# Shaping a minibinder for a head-tail connector protein

The target is a head-tail connector protein from Eubacteriales, or possibly one domain of it. Its binding site is mostly helical, with a hydrophobic centre and a rim of charged and polar residues.

Target sequence: MNDTKATIEKFEIDLNELKEFLNIYDNSDDTLLNSLVFAGKQYIKDYTGLTEEEMVEKKESLKIALFLIVSDLYDNRGQQSLQNKRNTMLTSILDMYCKNYLH

The starting minibinder has 82 residues and meets the site with its first and third helices.

Starting sequence: NPDEEDKELLRAIAQLYLQMVEDLLEETDDPKKRRMILRAYNFIKKILENFDKMSMKERARYVLKAAKMMVEIFRALEKDNQ

Computed backbone of the complex, before any changes:
Amino acid sequence: MNDTKATIEKFEIDLNELKEFLNIYDNSDDTLLNSLVFAGKQYIKDYTGLTEEEMVEKKESLKIALFLIVSDLYDNRGQQSLQNKRNTMLTSILDMYCKNYLH
Amino acid sequence: NPDEEDKELLRAIAQLYLQMVEDLLEETDDPKKRRMILRAYNFIKKILENFDKMSMKERARYVLKAAKMMVEIFRALEKDNQ
Repeated sequence: MNDTKATIEKFEIDLNELKEFLNIYDNSDDTLLNSLVFAGKQYIKDYTGLTEEEMVEKKESLKIALFLIVSDLYDNRGQQSLQNKRNTMLTSILDMYCKNYLH
Repeated sequence: NPDEEDKELLRAIAQLYLQMVEDLLEETDDPKKRRMILRAYNFIKKILENFDKMSMKERARYVLKAAKMMVEIFRALEKDNQ
């Protein structure tokens, strides 16, 4: 089914805002950050079951979750396992959006 | 209503952070870390006290700043485990 709503704005973030969140003040990691944003959006979709359109409708609150995911991925890029407390913070937020959470 | 849902989700995130900060204050004795945590507590409490009067841009901006404070707190706590 072709849905004219498919032309609606995609869920996107401002890279400079993300960089400010991460305390990054140069451009050397911009390609990496864009890749992490893509991965983070996919993680949110997989965890919550939200479509892109649904994410756009909740974009301000989901930006918080996305930035936390990217922060975690960026911090742990060359290292594993730091994350039990931060994972709890992230999953507590994401659980608020899960479609199966209501009946 | 998507805008009302997004507003209430931002409120819920701030409420979650307030609870986390209260728990951390009970667990943390180091004066330097306590100062970080108290700064976040006061900021988040002020967000919630004024939440209904804020614009959506203000809500998003302030809750994002609270999230950044929480990340900084957890980074400081993680250093103690290394």

All structures and binding effects here are computed, not measured. Each variant is built on the best design so far, called the reference, and compared with it.

## 1. Positions 17 and 60

Would Y to R at position 17 and A to E at 60 be a step backward? Yes, predicted binding worsens sharply.

The variant has no reliable placement on the target. In the reference, binder Y17 rests on the target's hydrophobic M89 and I93, and binder A60 lies against target E60. The changes probably bury one charge and set another beside a like charge.

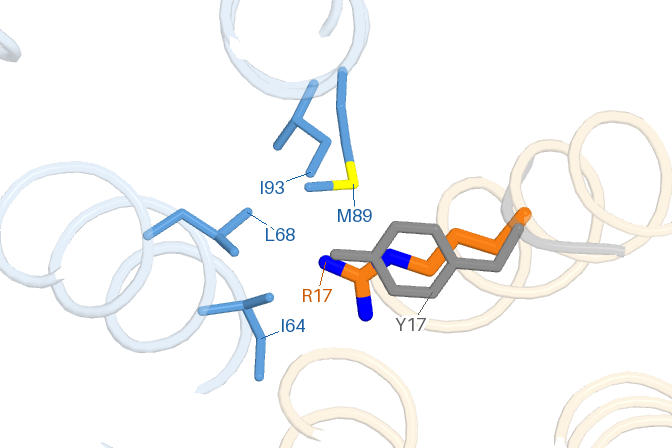
Y to R at position 17, overlaid on the reference pose, with the old side chain gray, the new one orange and target residues including M89 and I93 blue. In every panel, a dashed line is a polar contact in that particular model; the text follows the consensus of the predictions, so the two can differ.

## 2. Positions 13 and 24

Is the variant with I to M at position 13 and L to F at 24 better, worse or the same? Better, by prediction, and it becomes the reference.

On the first helix, binder M13 keeps target I64 and I93, gives up M96 and adds S61 and A65. Flexible, unbranched methionine may fit this surface more easily than isoleucine. Binder F24 only grazes target K85, though its contribution cannot be separated.

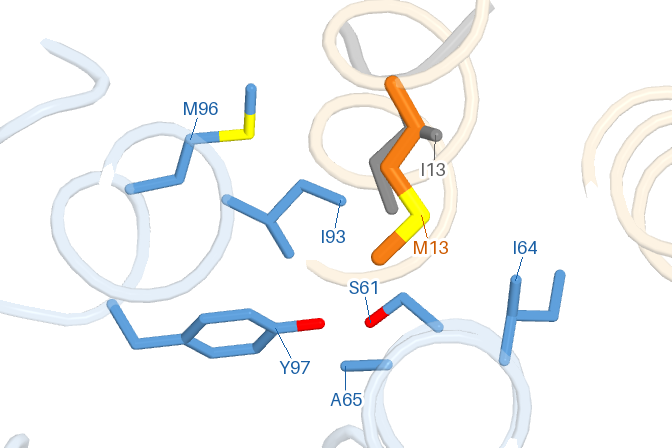
I to M at position 13, among target S61, I64, A65 and I93.

## 3. Positions 8, 16, 27 and 75

Are E to D at position 8, L to P at 16, E to Q at 27 and R to K at 75 favourable or unfavourable? Strongly unfavourable, as modelled.

No dependable complex emerges. Binder L16 had nestled against target M89, S92, I93 and M96, and proline probably disrupts both that packing and the helix. The salt bridges from binder E27 and R75 to target K85 and D75 are also at stake.

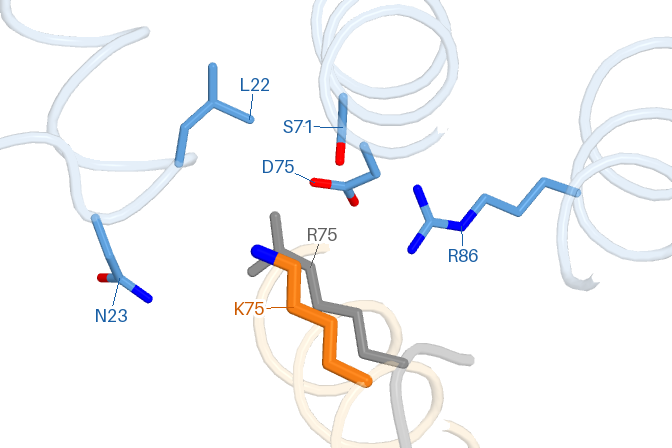
R to K at position 75, near target D75 and R86.

## 4. Positions 9, 17, 56 and 74

Does binding get worse or better with L to I at position 9, Y to F at 17, M to L at 56 and F to L at 74? Far better, the prediction says, and all four changes carry forward.

Without tyrosine's hydroxyl, binder F17 reaches target L68 and I93 as well as M89, plausibly a better match for this oily patch. Binder I9 adds target S61, while the new leucines keep their predecessors' partners. The credit belongs to the set.

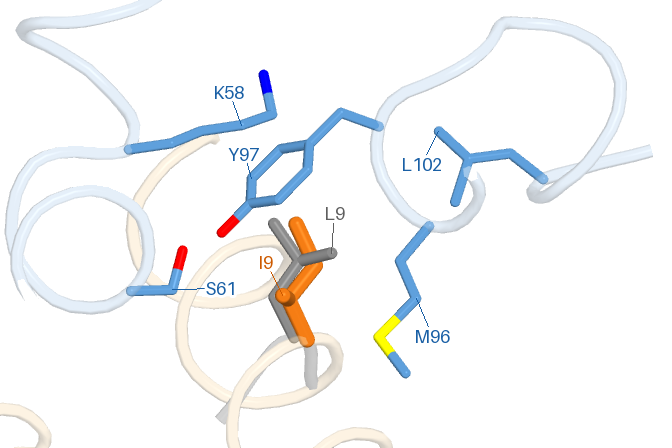
L to I at position 9, beside target K58, S61, M96 and Y97.

## 5. Positions 24, 60, 68 and 75

Is the binder improved by F to Y at position 24, A to F at 60, K to Q at 68 and R to F at 75? It appears not; computed binding is far worse.

Binder Q68 trades hydrogen bonds with target N23 and the E20 backbone for one with the F21 backbone. Binder F75 loses the salt bridge to target D75. These polar losses may outweigh the wider contact that binder F60 makes.

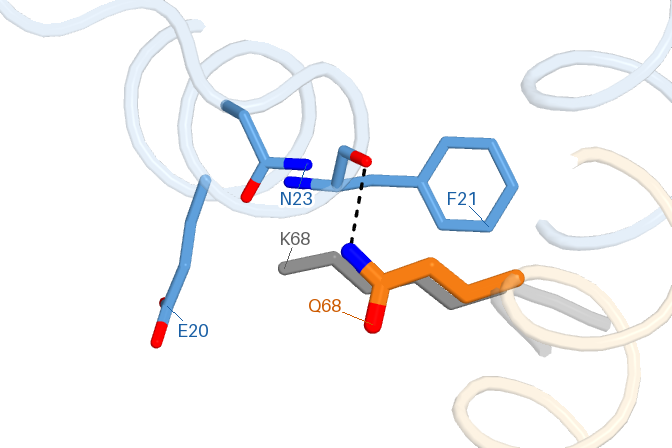
K to Q at position 68, with target E20, F21 and N23.

## 6. Positions 33 and 44

Do K to I at position 33 and I to T at 44 help or hurt? Neither; predicted binding is about the same, and the reference stays.

Both sit on the binder's second helix and have no lasting contact with the target before or after, which probably explains the result.

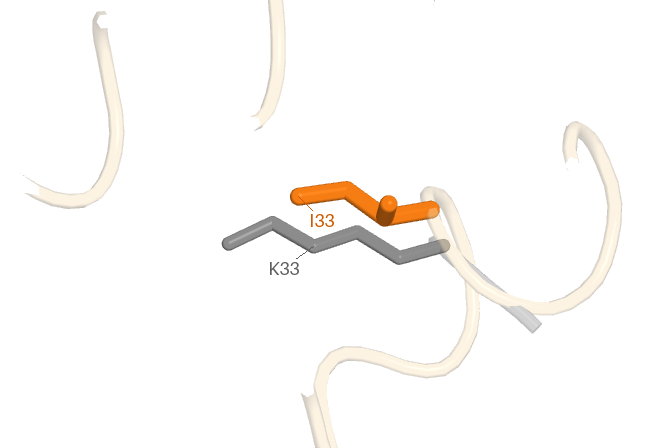
K to I at position 33, with no target residue close enough to draw.

## 7. Positions 1, 12, 44 and 78

Would N to S at position 1, A to G at 12, I to T at 44 and E to Q at 78 set the binder back? Yes, modelled binding worsens.

Binder E78 had touched target Q83 and formed a salt bridge with R86. Neutral glutamine instead hydrogen-bonds to target N76, so the lost charge pair is a plausible cause. Binder G12 also loosens contact with target M96, while positions 1 and 44 remain off the interface.

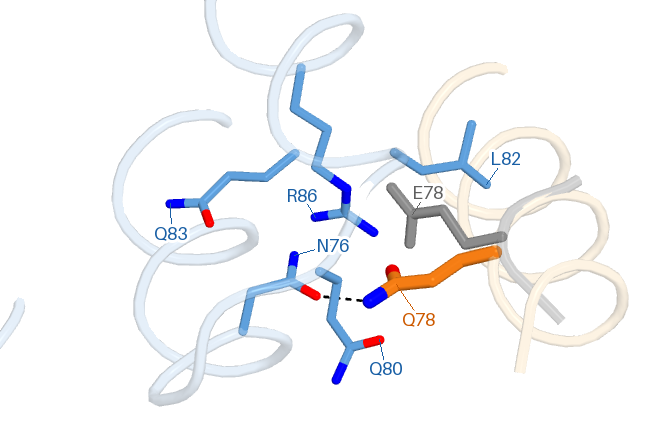
E to Q at position 78, near target N76, Q83 and R86.

## 8. Positions 12, 32, 33 and 77

How does the variant with A to G at position 12, K to E at 32, K to I at 33 and L to I at 77 compare? It is predicted to be better and becomes the reference.

The changed residues' contacts do not explain this: binder G12 only brushes target M96, and the others make no steady contact. Elsewhere, binder V71 and R75 gain packing against target S71 and D75, but they also did so in the neutral variant 6.

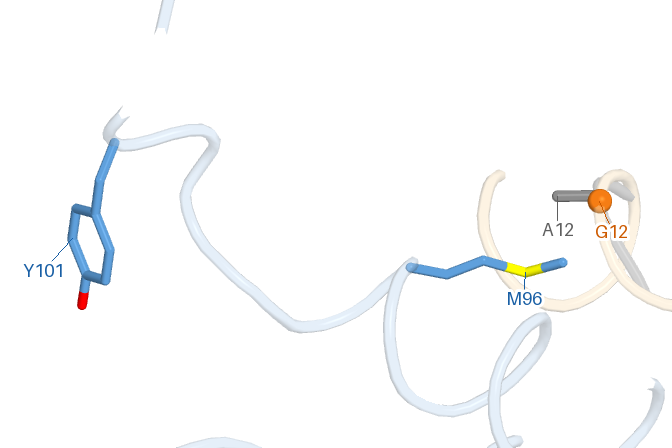
A to G at position 12, with target M96 and Y101.

## 9. Positions 6, 13, 60 and 75

Are D to A at position 6, M to R at 13, A to L at 60 and R to P at 75 favourable for binding? They are predicted to be highly unfavourable.

The binder finds no convincing position. Alanine cannot supply binder D6's hydrogen bonds to target E60 and S61, and arginine brings charge toward target I64 and I93. Proline removes the salt-bridge partner of target D75 and may distort the third helix.

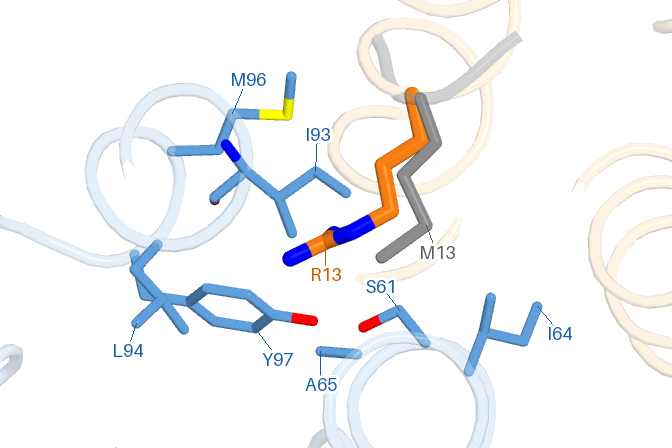
M to R at position 13, overlaid on the reference pose near target I64, A65 and I93.

## 10. Positions 9, 64, 71 and 72

Does binding get better or worse with I to E at position 9, L to I at 64, V to N at 71 and E to Q at 72? Worse, according to the prediction.

Binder E9 gains a salt bridge to target K58 but leaves S61. Binder N71 hydrogen-bonds to target S71 but leaves F21. The new polar bonds may not repay the lost hydrophobic packing. Binder position 64 keeps its partners.

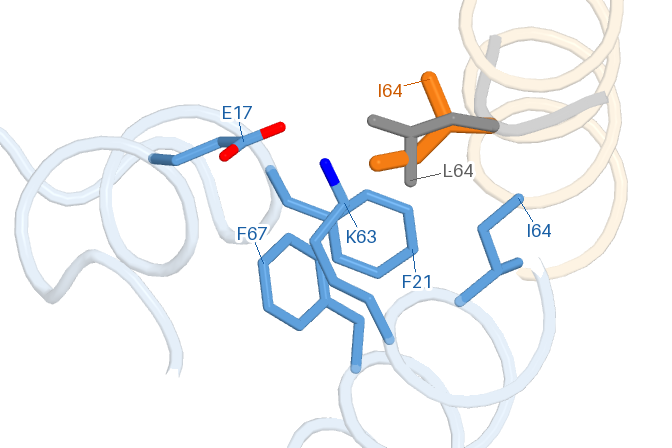
L to I at position 64, facing target F21, I64 and F67.

## 11. Positions 64 and 75

Is the binder improved by L to V at position 64 and R to V at 75? Apparently not; predicted binding declines.

Binder V64 still meets target F21, I64 and F67, but binder V75 cannot form the salt bridge to target D75. That loss is a likely contributor, though valine's shorter reach and weaker taste for helices could matter at either position.

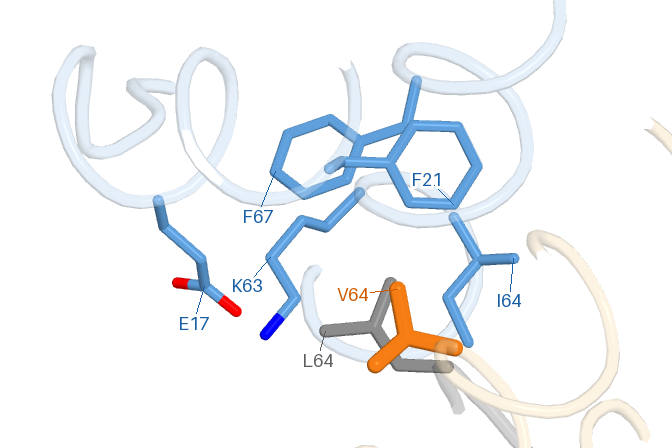
L to V at position 64, facing target F21, I64 and F67.

## 12. Positions 9, 24, 27 and 64

Do I to L at position 9, F to A at 24, E to Q at 27 and L to F at 64 help or hurt? Neither, as computed, so the reference stays.

Binder F64 extends its contacts to target E17 and E20, while the changes at 24 and 27 give up packing and a salt bridge with target K85. Gains and losses may cancel.

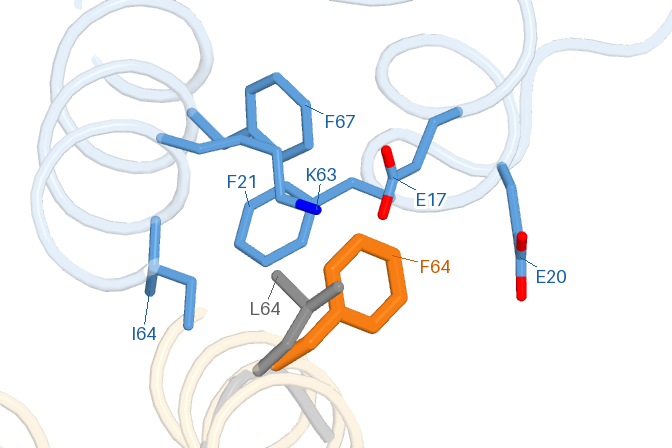
L to F at position 64, with target E17, E20, F21 and F67.

## 13. Positions 10, 21, 62 and 64

Would L to I at position 10, V to L at 21, Y to K at 62 and L to F at 64 be a step backward? No, the prediction is more like standing still, and nothing carries forward.

Binder I10 adds target E60, and binder F64 adds target E17 and K63. The other two positions stay off the interface. Touching more of the target need not improve a design.

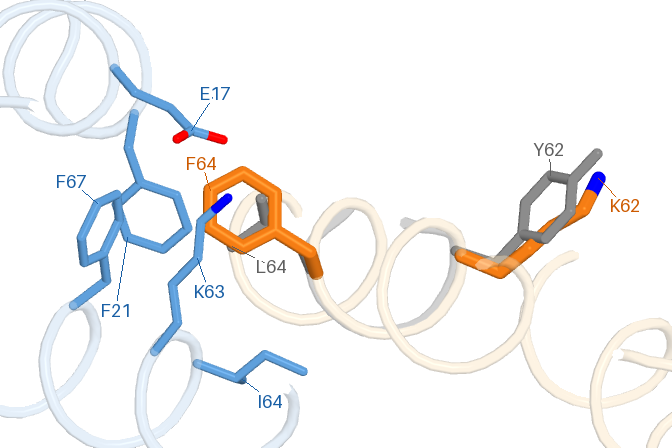
L to F at position 64 and Y to K at 62, with target E17, F21 and K63.

## 14. Positions 6, 10, 67 and 74

Is the variant with D to V at position 6, L to Y at 10, A to Q at 67 and L to A at 74 better, worse or the same? Far worse, by prediction.

No trustworthy arrangement is found. Valine cannot make binder D6's hydrogen bonds, and the larger residues at 10 and 67 may crowd target S61, F21 and L68. Alanine at 74 probably leaves a gap beside target M89.

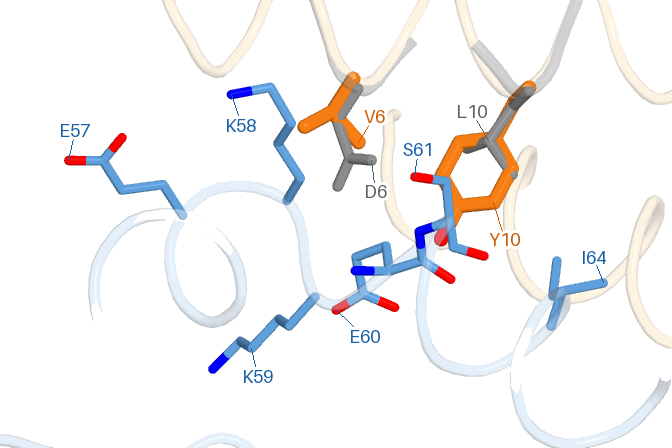
D to V at position 6 and L to Y at 10, overlaid on the reference pose near target E60 and S61.

## 15. Positions 6, 57, 64 and 78

Does binding get worse or better with D to F at position 6, K to M at 57, L to F at 64 and E to D at 78? It is expected to get far worse.

The binder's placement becomes uncertain. Phenylalanine at 64 was tolerated earlier, so suspicion falls on losing binder D6, although binder K57 and E78 also held salt bridges, to target E60 and R86.

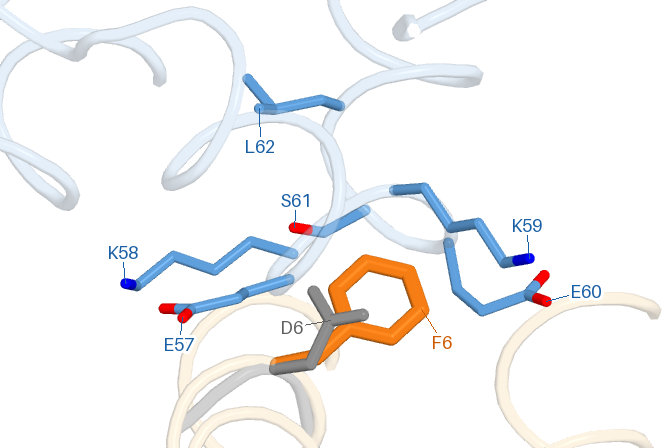
D to F at position 6, overlaid on the reference pose beside target K58, E60 and S61.

## 16. Positions 5, 16, 60 and 68

Are E to R at position 5, L to F at 16, A to G at 60 and K to G at 68 good or bad for binding? Very bad, as modelled.

Binder R5 loses the salt bridge to target K58, and binder F16 loses target I93 and M96. Glycine at 68 forfeits the hydrogen bonds to target E20 and N23, and both glycines may loosen the third helix.

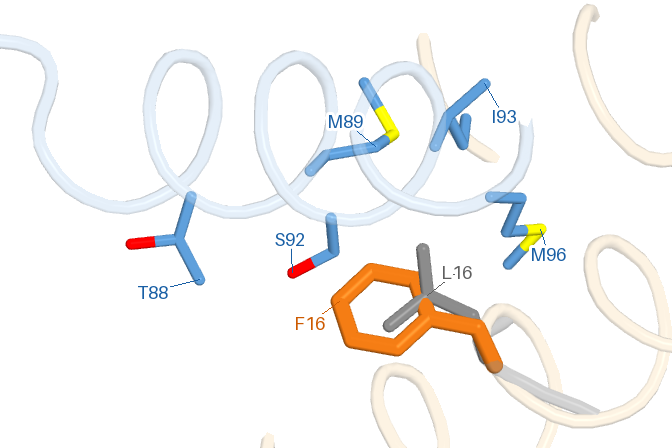
L to F at position 16, near target M89, S92, I93 and M96.

## 17. Positions 19, 64, 74 and 78

Is the binder improved by Q to S at position 19, L to Y at 64, L to F at 74 and E to Q at 78? It appears not; predicted binding falls steeply.

Binder F74 loses target K85, and binder Q78 replaces the salt bridge to target R86 with a hydrogen bond. Binder Y64 keeps leucine's partners and adds target K63, but its hydroxyl may suit that largely hydrophobic spot poorly.

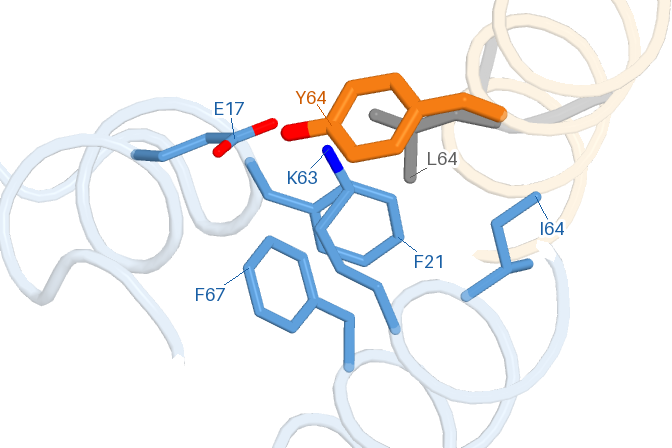
L to Y at position 64, with target F21, K63, I64 and F67.

## 18. Positions 3, 17, 74 and 75

Do D to T at position 3, F to Y at 17, L to F at 74 and R to P at 75 help or hurt? They hurt badly, the prediction says.

With the hydroxyl restored, binder Y17 loses target L68 and I93, reversing the contacts gained in variant 4. Binder P75 drops the salt bridge to target D75 and probably strains its helix.

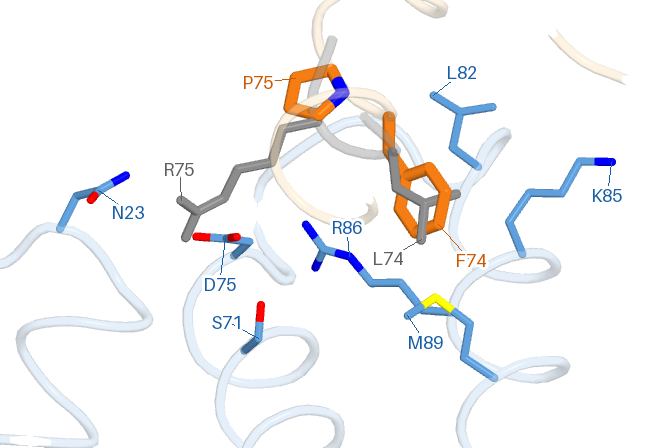
L to F at position 74 and R to P at 75, near target D75, L82 and R86.

## What this target wants

The best design is variant 8, which combines its own changes with those of variants 2 and 4 and is predicted to bind far better than the start.

Final sequence: NPDEEDKEILRGMAQLFLQMVEDFLEETDDPEIRRMILRAYNFIKKILENFDKMSLKERARYVLKAAKMMVEILRAIEKDNQ

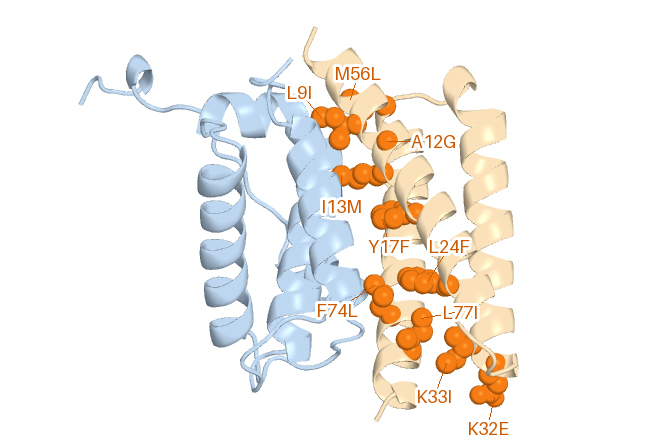
The final complex, with the target pale blue, the binder pale orange and side chains that differ from the start as orange spheres.

Every variant contains several changes, so preferences at single positions are inferences.

At the centre, the predictions favour hydrophobic side chains. Binder I9, M13, L16 and F17 cover the target surface formed by I64, L68, M89, I93, M96 and Y97. On the third helix, binder L64, A67 and V71 gather around target F21, while binder L74 lies against target K85, R86 and M89. Phenylalanine looks preferable to tyrosine at 17, and leucine to phenylalanine at 74. Position 64 appears to accept leucine or phenylalanine, and position 60 fares best as alanine.

At the rim, the predictions favour matched polar partners. Binder D6 hydrogen-bonds to target E60 and S61, and no variant lacking it docks reliably. Binder K68 hydrogen-bonds to target E20 and N23, while binder E5, R75 and E78 pair with target K58, D75 and R86, respectively.

The predictions argue against removing those polar partners, putting charge into the hydrophobic centre, placing proline in either contact helix, or adding bulk simply to touch more of the target.